The starting design is an antibody Fv modelled against a nucleotidyltransferase. Every structure and binding effect described here, however believable, comes from computation and has not been measured.

Target: MKLSKEDIQKIKTVLELSPVDKAYIFGSYARGDADMDSDIDILLELDYSQHIGLAFVKIKNDLEDILKKPVDLLTEKSISKHISSFIKSDKKLIYER

Starting Fv: VH: QVQLVQSGAEVKKPGSSVKVSCKASGGTISDLIISWVRQAPGQGLEWMGWIFRKYGIINYAQKFQGRVIITADESSNTAYMELNSLKSEDTAVYYCAKGQPFANGRVKKIGISRLDIWGQGTMVTVSS VL: DIVLTQTPLSLPVSLGDQASISCRSSQSVVFINGTILLHWYLQKPGQSPKLLIYKVKWRYSGVPDRFSGSGSGTDFTLKISRVEAEDLGVYFCSQVDFDGRITFGAGTKLELK

In silico complex, binder last:
């Protein structure tokens, strides 16, 4: 199962109002092997030239509200070597400012 | 759909070891997080450890560190849990369960979220 | 390590009752994005545990909407709006800490009066 065009548009709508430069999906939705219980894994590149504050948590909550599914957000600053290997193999760009 | 089928019941003497197998179907073992959880008769659930073979990650519960060995074999698509120096209090049903990956926050490695698919359990009885 | 305290340990009910089970964590474990890895499992007699609710509030597929989860910080609740016979068994809460280690509560037995 992959994200629908409608789901991708919902994500873009939330991110356009947020201090986000780029967003990628990774994990099962990026590979196309997600099921109805799969989390939506999203990597954000934030615009740190703006005040971030609580924006990261707000983005997660807004995405979950519009998608009706759990969303796992990461930022590029939180990526470790092992997480980078997990993400690098299957990430897909879905939003760019 | 992933399914997990465990090896049959075992009766062991104190001081010996047991190795329980957990064969996966509907998925490749190295792509799965496999957790081991035991339940003594009439008792609750006790986590023992989990393995994510693809990333070389093994995480053991502190109580079992040094006594348990968790492995996964890609050629047989099977995970194993070996418990050494058995005592009568190790008498329990041993479950394997598939975990969902979780990659967020303070953890420098990929971790586990929840246990969504469980094997049928393996009864291990330790008696003289 | 996290310690999870479930109350009550035994919950006698009549069919159709509302039921509420508490899980209290010894530590607040909230990941950077606000995620809490607090889950609920049901074990029916003679069966393996089955996932019921994950990440505090999300129902696993096939779980009826009479089940709901809530909570924050260290206090979490599972509610059953109308208990049915298939709901009887032992309910376990579980939490994953920052190191990926799993803890289970002692269980709550939901049983007929």
């Amino acid at each position: 199962m992959k994200l629908s065009k409608e789901d991708i548009q919902k994500i873009k709508t939330v991110l356009e109002l947020s201090p986000v430069d780029k967003a990628y999906i990774f994990g099962s939705y990026a590979r196309g092997d997600a099921d109805m219980d799969s989390d939506i894994d999203i990597l954000l590149e934030l615009d740190y030239s703006q005040h971030i504050g609580l924006a990261f948590v707000k983005i997660k909550n807004d995405l979950e509200d519009i998608l009706k599914k759990p969303v796992d957000l990461l930022t590029e600053k939180s990526i470790s070597k092992h997480i980078s290997s997990f993400i690098k193999s299957d990430k897909k760009l879905i939003y760019e400012r | 759909q992933v399914q997990l089928v465990q090896s049959g019941a075992e009766v062991k003497k104190p001081g010996s070891s047991v190795k329980v197998s957990c064969k996966a179907s509907g998925g490749t073992i190295s792509d799965l997080i496999i957790s081991w959880v035991r339940q003594a008769p009439g008792q609750g659930l006790e986590w023992m450890g989990w393995i994510f073979r693809k990333y070389g990650i093994i995480n053991y519960a502190q109580k079992f560190q040094g006594r348990v060995i968790i492995t996964a074999d890609e050629s047989s698509n099977t995970a194993y849990m070996e418990l050494n120096s058995l005592k009568s209090e190790d008498t329990a049903v041993y479950y394997c369960a598939k975990g969902q990956p979780f990659a967020n926050g303070r953890v420098k490695k990929i971790g586990i979220s929840r246990l969504d698919i469980w094997g049928q359990g393996t009864m291990v009885t330790v008696s003289s | 390590d996290i310690v999870l305290t479930q109350t009550p340990l035994s919950l006698p009910v009549s069919l159709g009752d509302q039921a509420s089970i508490s899980c209290r964590s010894s530590q607040s474990v909230v990941f950077i994005n606000g995620t809490i890895l607090l889950h609920w499992y049901l074990q029916k007699p003679g069966q393996s545990p089955k996932l019921l609710i994950y990440k505090v509030k999300w129902r696993y597929s096939g779980v009826p909407d009479r089940f709901s989860g809530s909570g924050s910080g260290t206090d979490f609740t599972l509610k059953i709006s109308r208990v049915e016979a298939e709901d009887l068994g032992v309910y376990f809460c579980s939490q994953v800490d920052f190191d990926g280690r799993i803890t289970f509560g002692a269980g709550t037995k939901l049983e007929l009066k």

Numbering runs sequentially along each chain, with no antibody scheme. Binder residues are labelled VH or VL, and unlabelled residues belong to the target.

CDR-H3 reaches across the target from H82, I83 and F86 to the acidic D37, D39 and D72, and VH Y55 in CDR-H2 also meets F86. CDR-L1 lies against F56, K60 and L73. CDR-L2 shares the acidic patch, covers M36, and sets VL W58 against E64, K68, K69 and P70.

## Mutant 1: VH N104I + VL T35K

VH N104, in CDR-H3, grazes target L73 and L74, while VL T35, in CDR-L1, grazes K60 and D72. Replacing both is predicted to impair binding severely. The mutant has no reliable pose, so its contacts cannot explain the result or single out either substitution. The starting design remains the baseline.

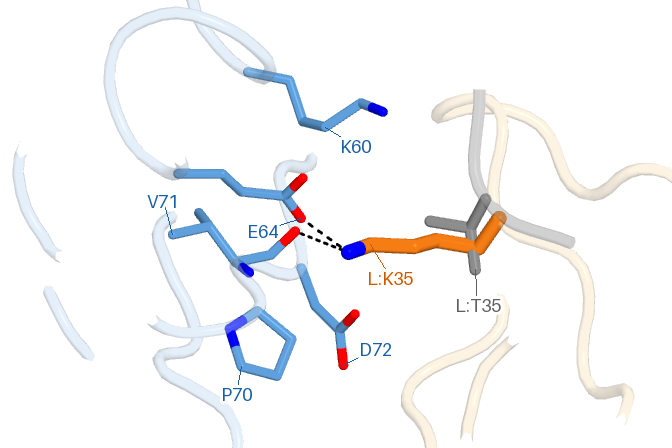
VL T35K near target K60, E64 and D72, with the old side chain in gray, the new one in orange and target residues in blue. Here and below, any dashes link polar atoms that lie close in one sampled model; the discussion ignores those that don't recur across predictions.

## Mutant 2: VH R114A

VH R114, in CDR-H3, forms a salt bridge with target D39 and a hydrogen bond to the backbone of D37. The substitution is predicted to be harmful and is dropped. Alanine makes no lasting contact, and VH A103 and VL S61 lose hold of F86 and M36, respectively. Arginine's long, positively charged side chain probably anchors the loop to this acidic patch.

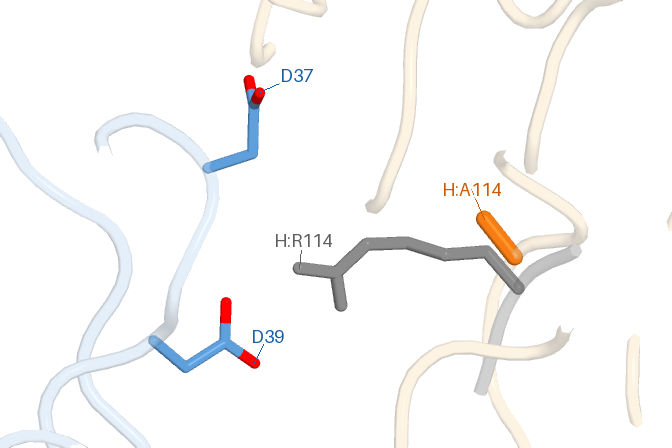
VH R114A with target D37 and D39.

## Mutant 3: VL I32L

VL I32, in CDR-L1, lightly brushes target F56 and V57. With leucine, predicted binding is essentially unchanged, and the baseline stays. The new side chain only skims F56, so the exact shape of this hydrophobic residue seems to matter little.

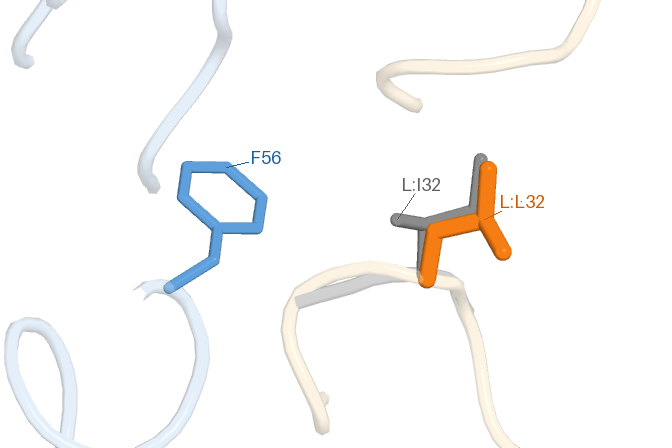
VL I32L beside target F56.

## Mutant 4: VH K108G + VH R114Y

In CDR-H3, VH K108 hydrogen-bonds through its backbone to target S80, and VH R114 engages D37 and D39. The pair is predicted to impair binding and is not kept.

Glycine preserves the S80 bond and tyrosine the D37 bond, but the D39 salt bridge disappears. VL N33 gains a hydrogen bond to D72, while VL K55 loses its salt bridge there, VL Y54 its bond to D37 and VL S61 its contact with M36. Removing positive charge beside the aspartates is a likely cause, although the substitutions are not separated.

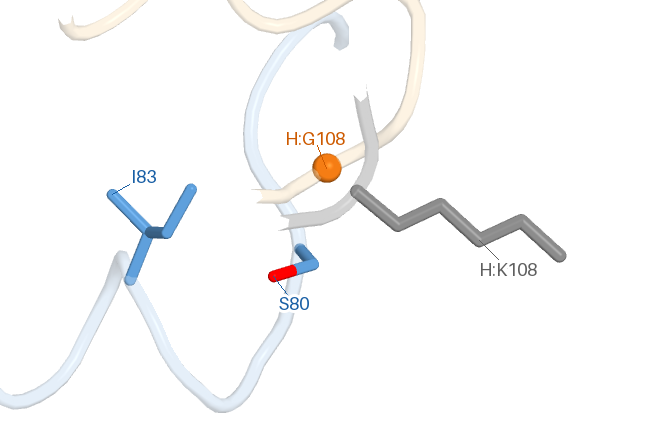
VH K108G with target S80 and I83.

## Mutant 5: VH Q100K

VH Q100 sits in CDR-H3 without any persistent target contact. Lysine here is predicted to improve binding, and this mutant becomes the baseline.

VH K100 forms a salt bridge with target D35 and a hydrogen bond to S38. Further along the loop, VH A103 gains contact with L74, and VH K108 with S78 and the backbone of K77. The added positive charge probably complements the aspartate-rich target loop and may help seat the rest of CDR-H3.

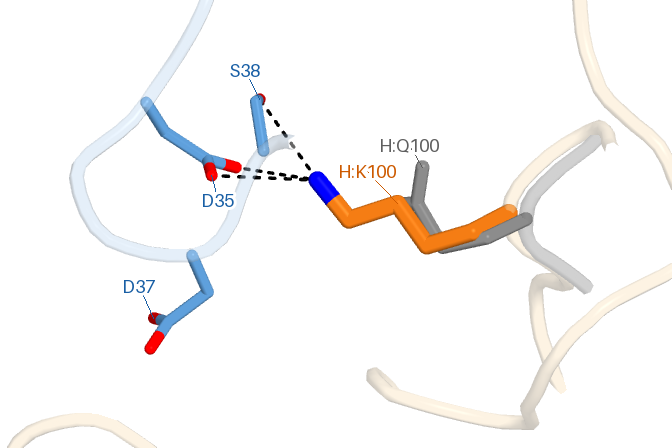
VH Q100K with target D35, D37 and S38.

## Mutant 6: VH I110Y + VL K55H

VH I110, in CDR-H3, rests against target F86, and VL K55, in CDR-L2, makes salt bridges with D39 and D72. A large loss of binding is predicted, so both stay as they were.

Tyrosine contacts I83 instead of F86, and the shorter, mostly neutral histidine only grazes D39 and P70. VH P101 loses F86, VH K108 loses K77 and S78, and VH K54 comes near the similarly charged R31. A new backbone bond from VH A103 to D72 does not compensate. Disturbed hydrophobic packing and lost charge pairing could each be responsible.

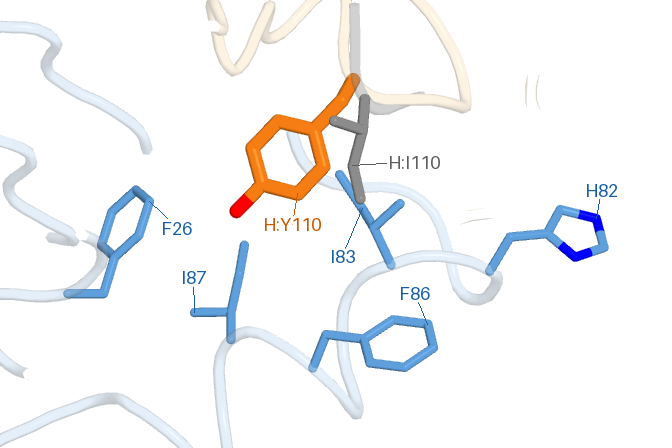
VH I110Y among target F26, H82, I83 and F86.

## Mutant 7: VH I110R + VL Y54L

VH I110 again starts against target F86, while the framework residue VL Y54 lies on P70. This combination is predicted to be very harmful and is discarded.

Arginine hardly reaches I83, and leucine only skims D39 and P70. Although VH G105 gains a backbone bond with S78, VH P101 and VH K108 lose the same contacts as in mutant 6. That repetition suggests a compact hydrophobic residue at VH 110 helps position the loop, but neither mutant changes it alone.

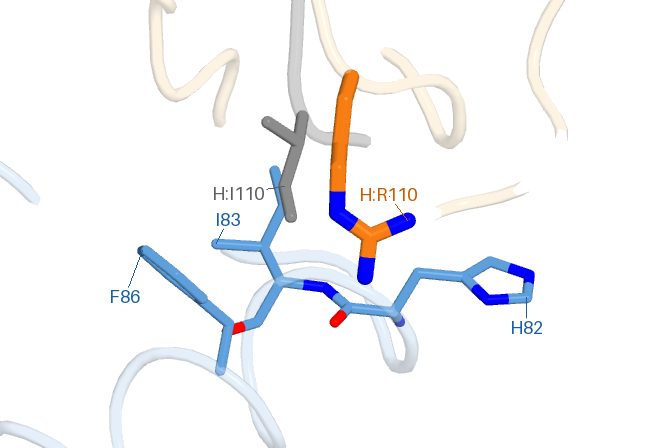
VH I110R with target H82, I83 and F86.

## Mutant 8: VH A103P + VH G105P

Within CDR-H3, VH A103 contacts target F26, L74 and F86, and VH G105 lightly touches L74 and S78. Together the prolines are predicted to be helpful, and both enter the baseline.

VH P103 sits against F26 and L74, and VH P105 also meets L74, though VL N33 loses contact with K60. Proline restricts the backbone and offers a nonpolar ring, so the loop may be better shaped for this hydrophobic surface. This mutant alone cannot show which proline matters.

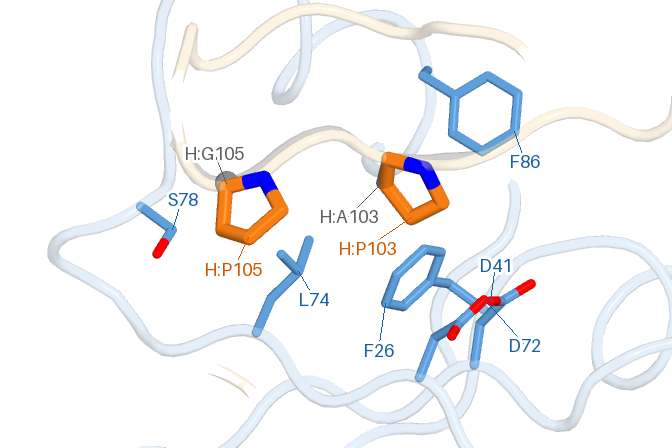
VH A103P + VH G105P with target F26, L74, S78 and F86.

## Mutant 9: VL N33D

VL N33, in CDR-L1, lies against target F56 and L73 and hydrogen-bonds to the L73 backbone. Aspartate is predicted to improve binding and is carried forward.

VL D33 keeps those contacts and restores the one with K60, while VL I32 settles onto F56. Attraction to the positive K60 may outweigh repulsion from nearby D72. No salt bridge appears in this model, however, so that explanation is tentative.

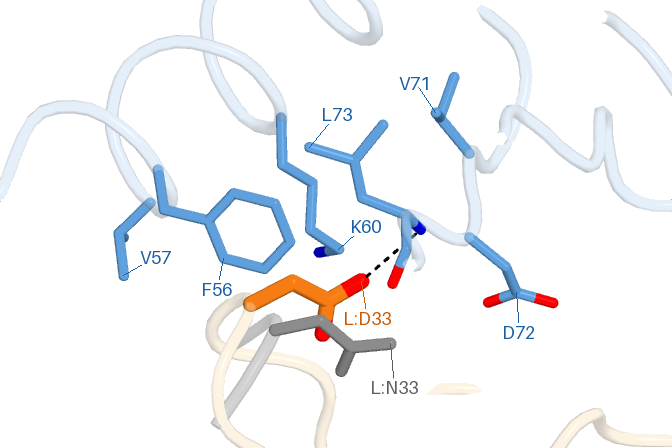
VL N33D with target F56, K60, D72 and L73.

## Mutant 10: VL R59E

VL R59, in CDR-L2, makes only glancing contact with target D37. Reversing its charge is predicted to be harmless but brings no gain, so arginine stays. Glutamate is just as marginally engaged, and the position is probably too peripheral for its charge to count.

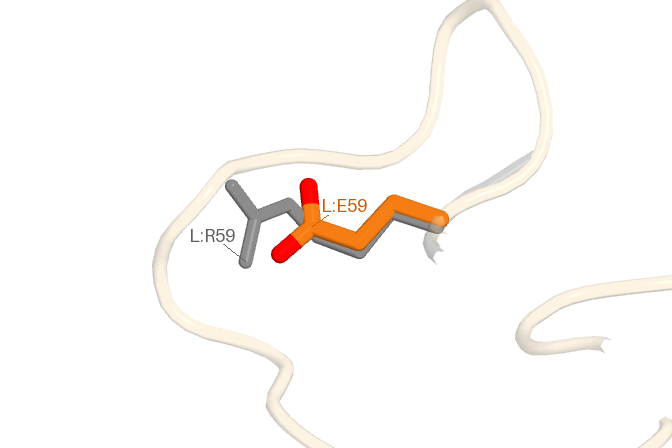
VL R59E, with no target residue close enough to be drawn.

## Mutant 11: VH K108R + VH R114K

VH K108 now contacts target S78 and S80 and hydrogen-bonds to K77 and S80, while VH R114 holds D37 and D39. Swapping lysine and arginine is predicted to impair binding sharply, and the baseline stands.

Both new residues keep the polar interactions. VH R108 loses S78, and VH P103 gains F86. These small shifts do not explain so large a drop, but the outcome suggests that positive charge alone is insufficient at one or both positions.

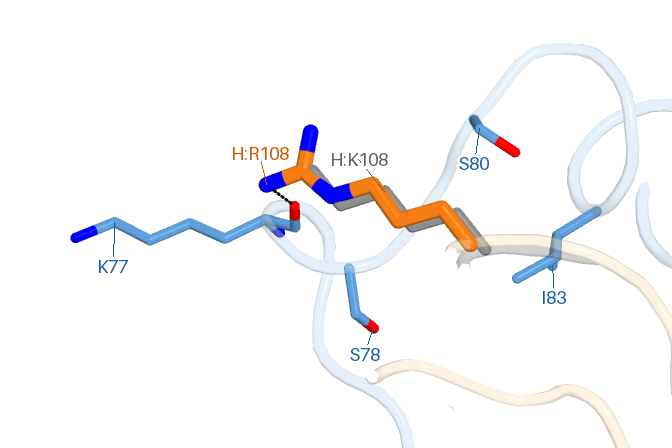
VH K108R with target K77, S78, S80 and I83.

## Mutant 12: VH P105G

VH P105 rests on target L74, and this substitution restores the original glycine. The predicted effect on binding is negligible, and proline is retained. Glycine only brushes L74 and S78, while VH P103 gains contact with D72. Since this proline seems dispensable, VH A103P probably supplied most of the benefit in mutant 8.

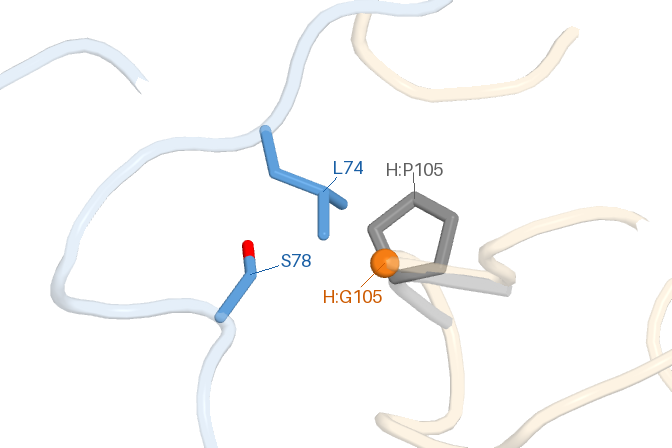
VH P105G with target L74 and S78.

## Mutant 13: VL I32A

In the current baseline, VL I32 leans on target F56. Trimming it to alanine is predicted to be neutral, so isoleucine remains. Alanine still contacts F56, which suggests, together with the leucine result, that this site needs little side-chain bulk.

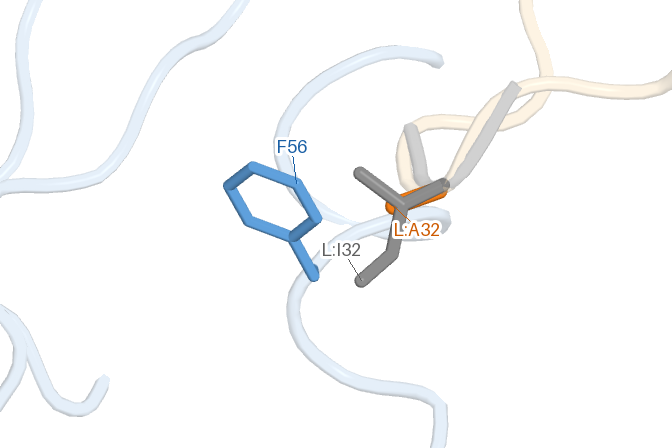
VL I32A beside target F56.

## Mutant 14: VH F102L + VL Y60F

VH F102, in CDR-H3, lies against target D72, and VL Y60, in CDR-L2, against D37. These conservative substitutions are predicted to be harmful together and are set aside.

Both replacements keep their partners, and VH P103 and VH P105 gain F86 and S78, respectively. However, VH K100 loses its salt bridge with D35, and VH K108 loses K77 and S78. The cost may come from a shift in CDR-H3, which cannot be assigned to either substitution.

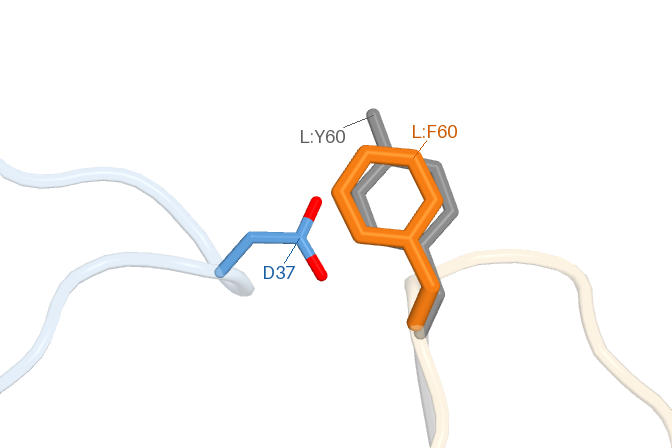
VL Y60F beside target D37.

## Mutant 15: VH N104S + VL Y60E

VH N104 now just grazes target I83, and VL Y60 covers D37. Changing both is predicted to impair binding greatly, and neither change is kept.

Serine remains loosely engaged near L74 and I83, while glutamate puts a negative charge against D37. VH K108 loses K77 and S78, and VH K109 loses H82, despite new polar bonds from VL D33 and VL T35 to K60. Repulsion at D37 is a plausible contributor, though the serine may also play a part.

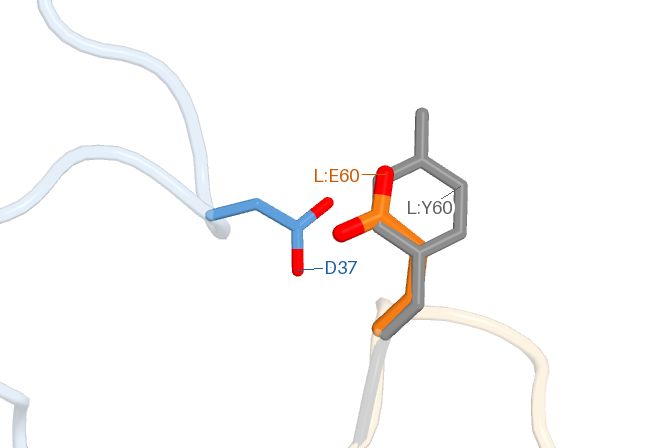
VL Y60E beside target D37.

## Mutant 16: VH R114Y + VL I32V

VH R114 bonds to target D37 and D39, and VL I32 contacts F56. The pair is predicted to be strongly harmful and is not adopted.

Valine still meets F56, and tyrosine keeps the D37 hydrogen bond but loses the D39 salt bridge. VH K100, VH F102 and VH K108 also lose contacts with D35, D72 and S80, respectively, although VH P103 gains F86. Because VL 32 tolerates leucine and alanine, losing the arginine is the likelier cause.

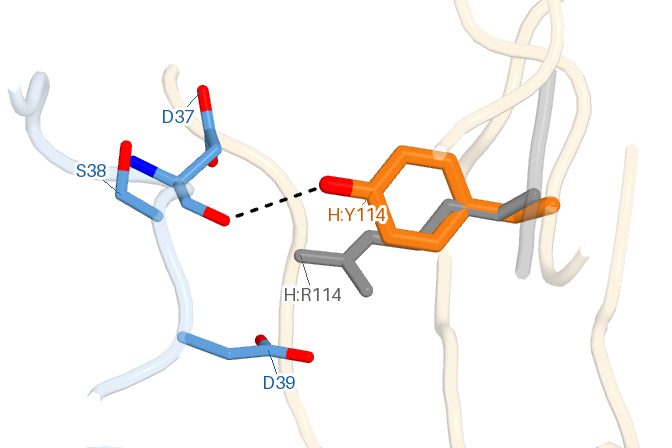
VH R114Y with target D37, S38 and D39.

## The resulting design

The best design is mutant 9, which carries VH Q100K + VH A103P + VH G105P + VL N33D. It has a confidently modelled interface and is predicted to bind far better than the starting Fv.

Final Fv: VH: QVQLVQSGAEVKKPGSSVKVSCKASGGTISDLIISWVRQAPGQGLEWMGWIFRKYGIINYAQKFQGRVIITADESSNTAYMELNSLKSEDTAVYYCAKGKPFPNPRVKKIGISRLDIWGQGTMVTVSS VL: DIVLTQTPLSLPVSLGDQASISCRSSQSVVFIDGTILLHWYLQKPGQSPKLLIYKVKWRYSGVPDRFSGSGSGTDFTLKISRVEAEDLGVYFCSQVDFDGRITFGAGTKLELK

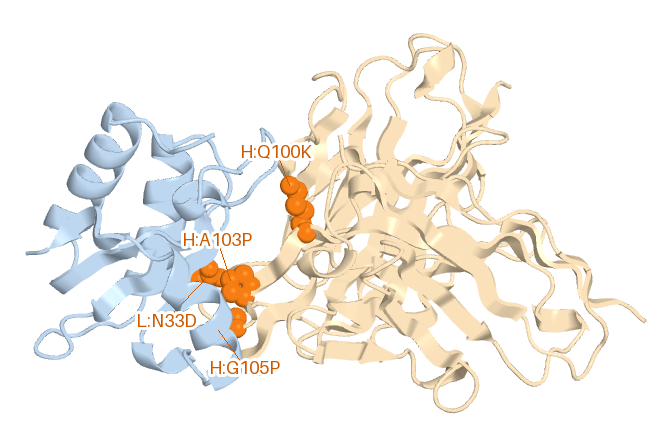
The whole final complex, with the target in pale blue, the binder in pale orange and side chains that differ from the start as orange spheres.

## What this target wants

The predictions favor positive side chains facing the target's aspartates: lysine at VH 100 for D35, arginine at VH 114 for D37 and D39, and lysine at VL 55 for D39 and D72. The first two are supported by single substitutions, the last only by its contacts and a paired change. Beside target K60, aspartate is preferred to asparagine at VL 33.

On the hydrophobic surface, the models favor proline at VH 103 against F26 and L74, and isoleucine at VH 110 against I83 and F86. They also support keeping VH K108 by S78 and S80, and the aromatic VH F102, VL Y54 and VL Y60, though these were changed only in pairs. VH Y55 and VL W58 contact the target but are untested. VL 32, VL 59 and VH 105 tolerate the alternatives tried.

The predictions argue against removing positive charge from the acidic patch, placing a carboxylate against D37, or putting a bulky or charged residue at VH 110. Even conservative swaps deserve caution where CDR-H3 meets the target.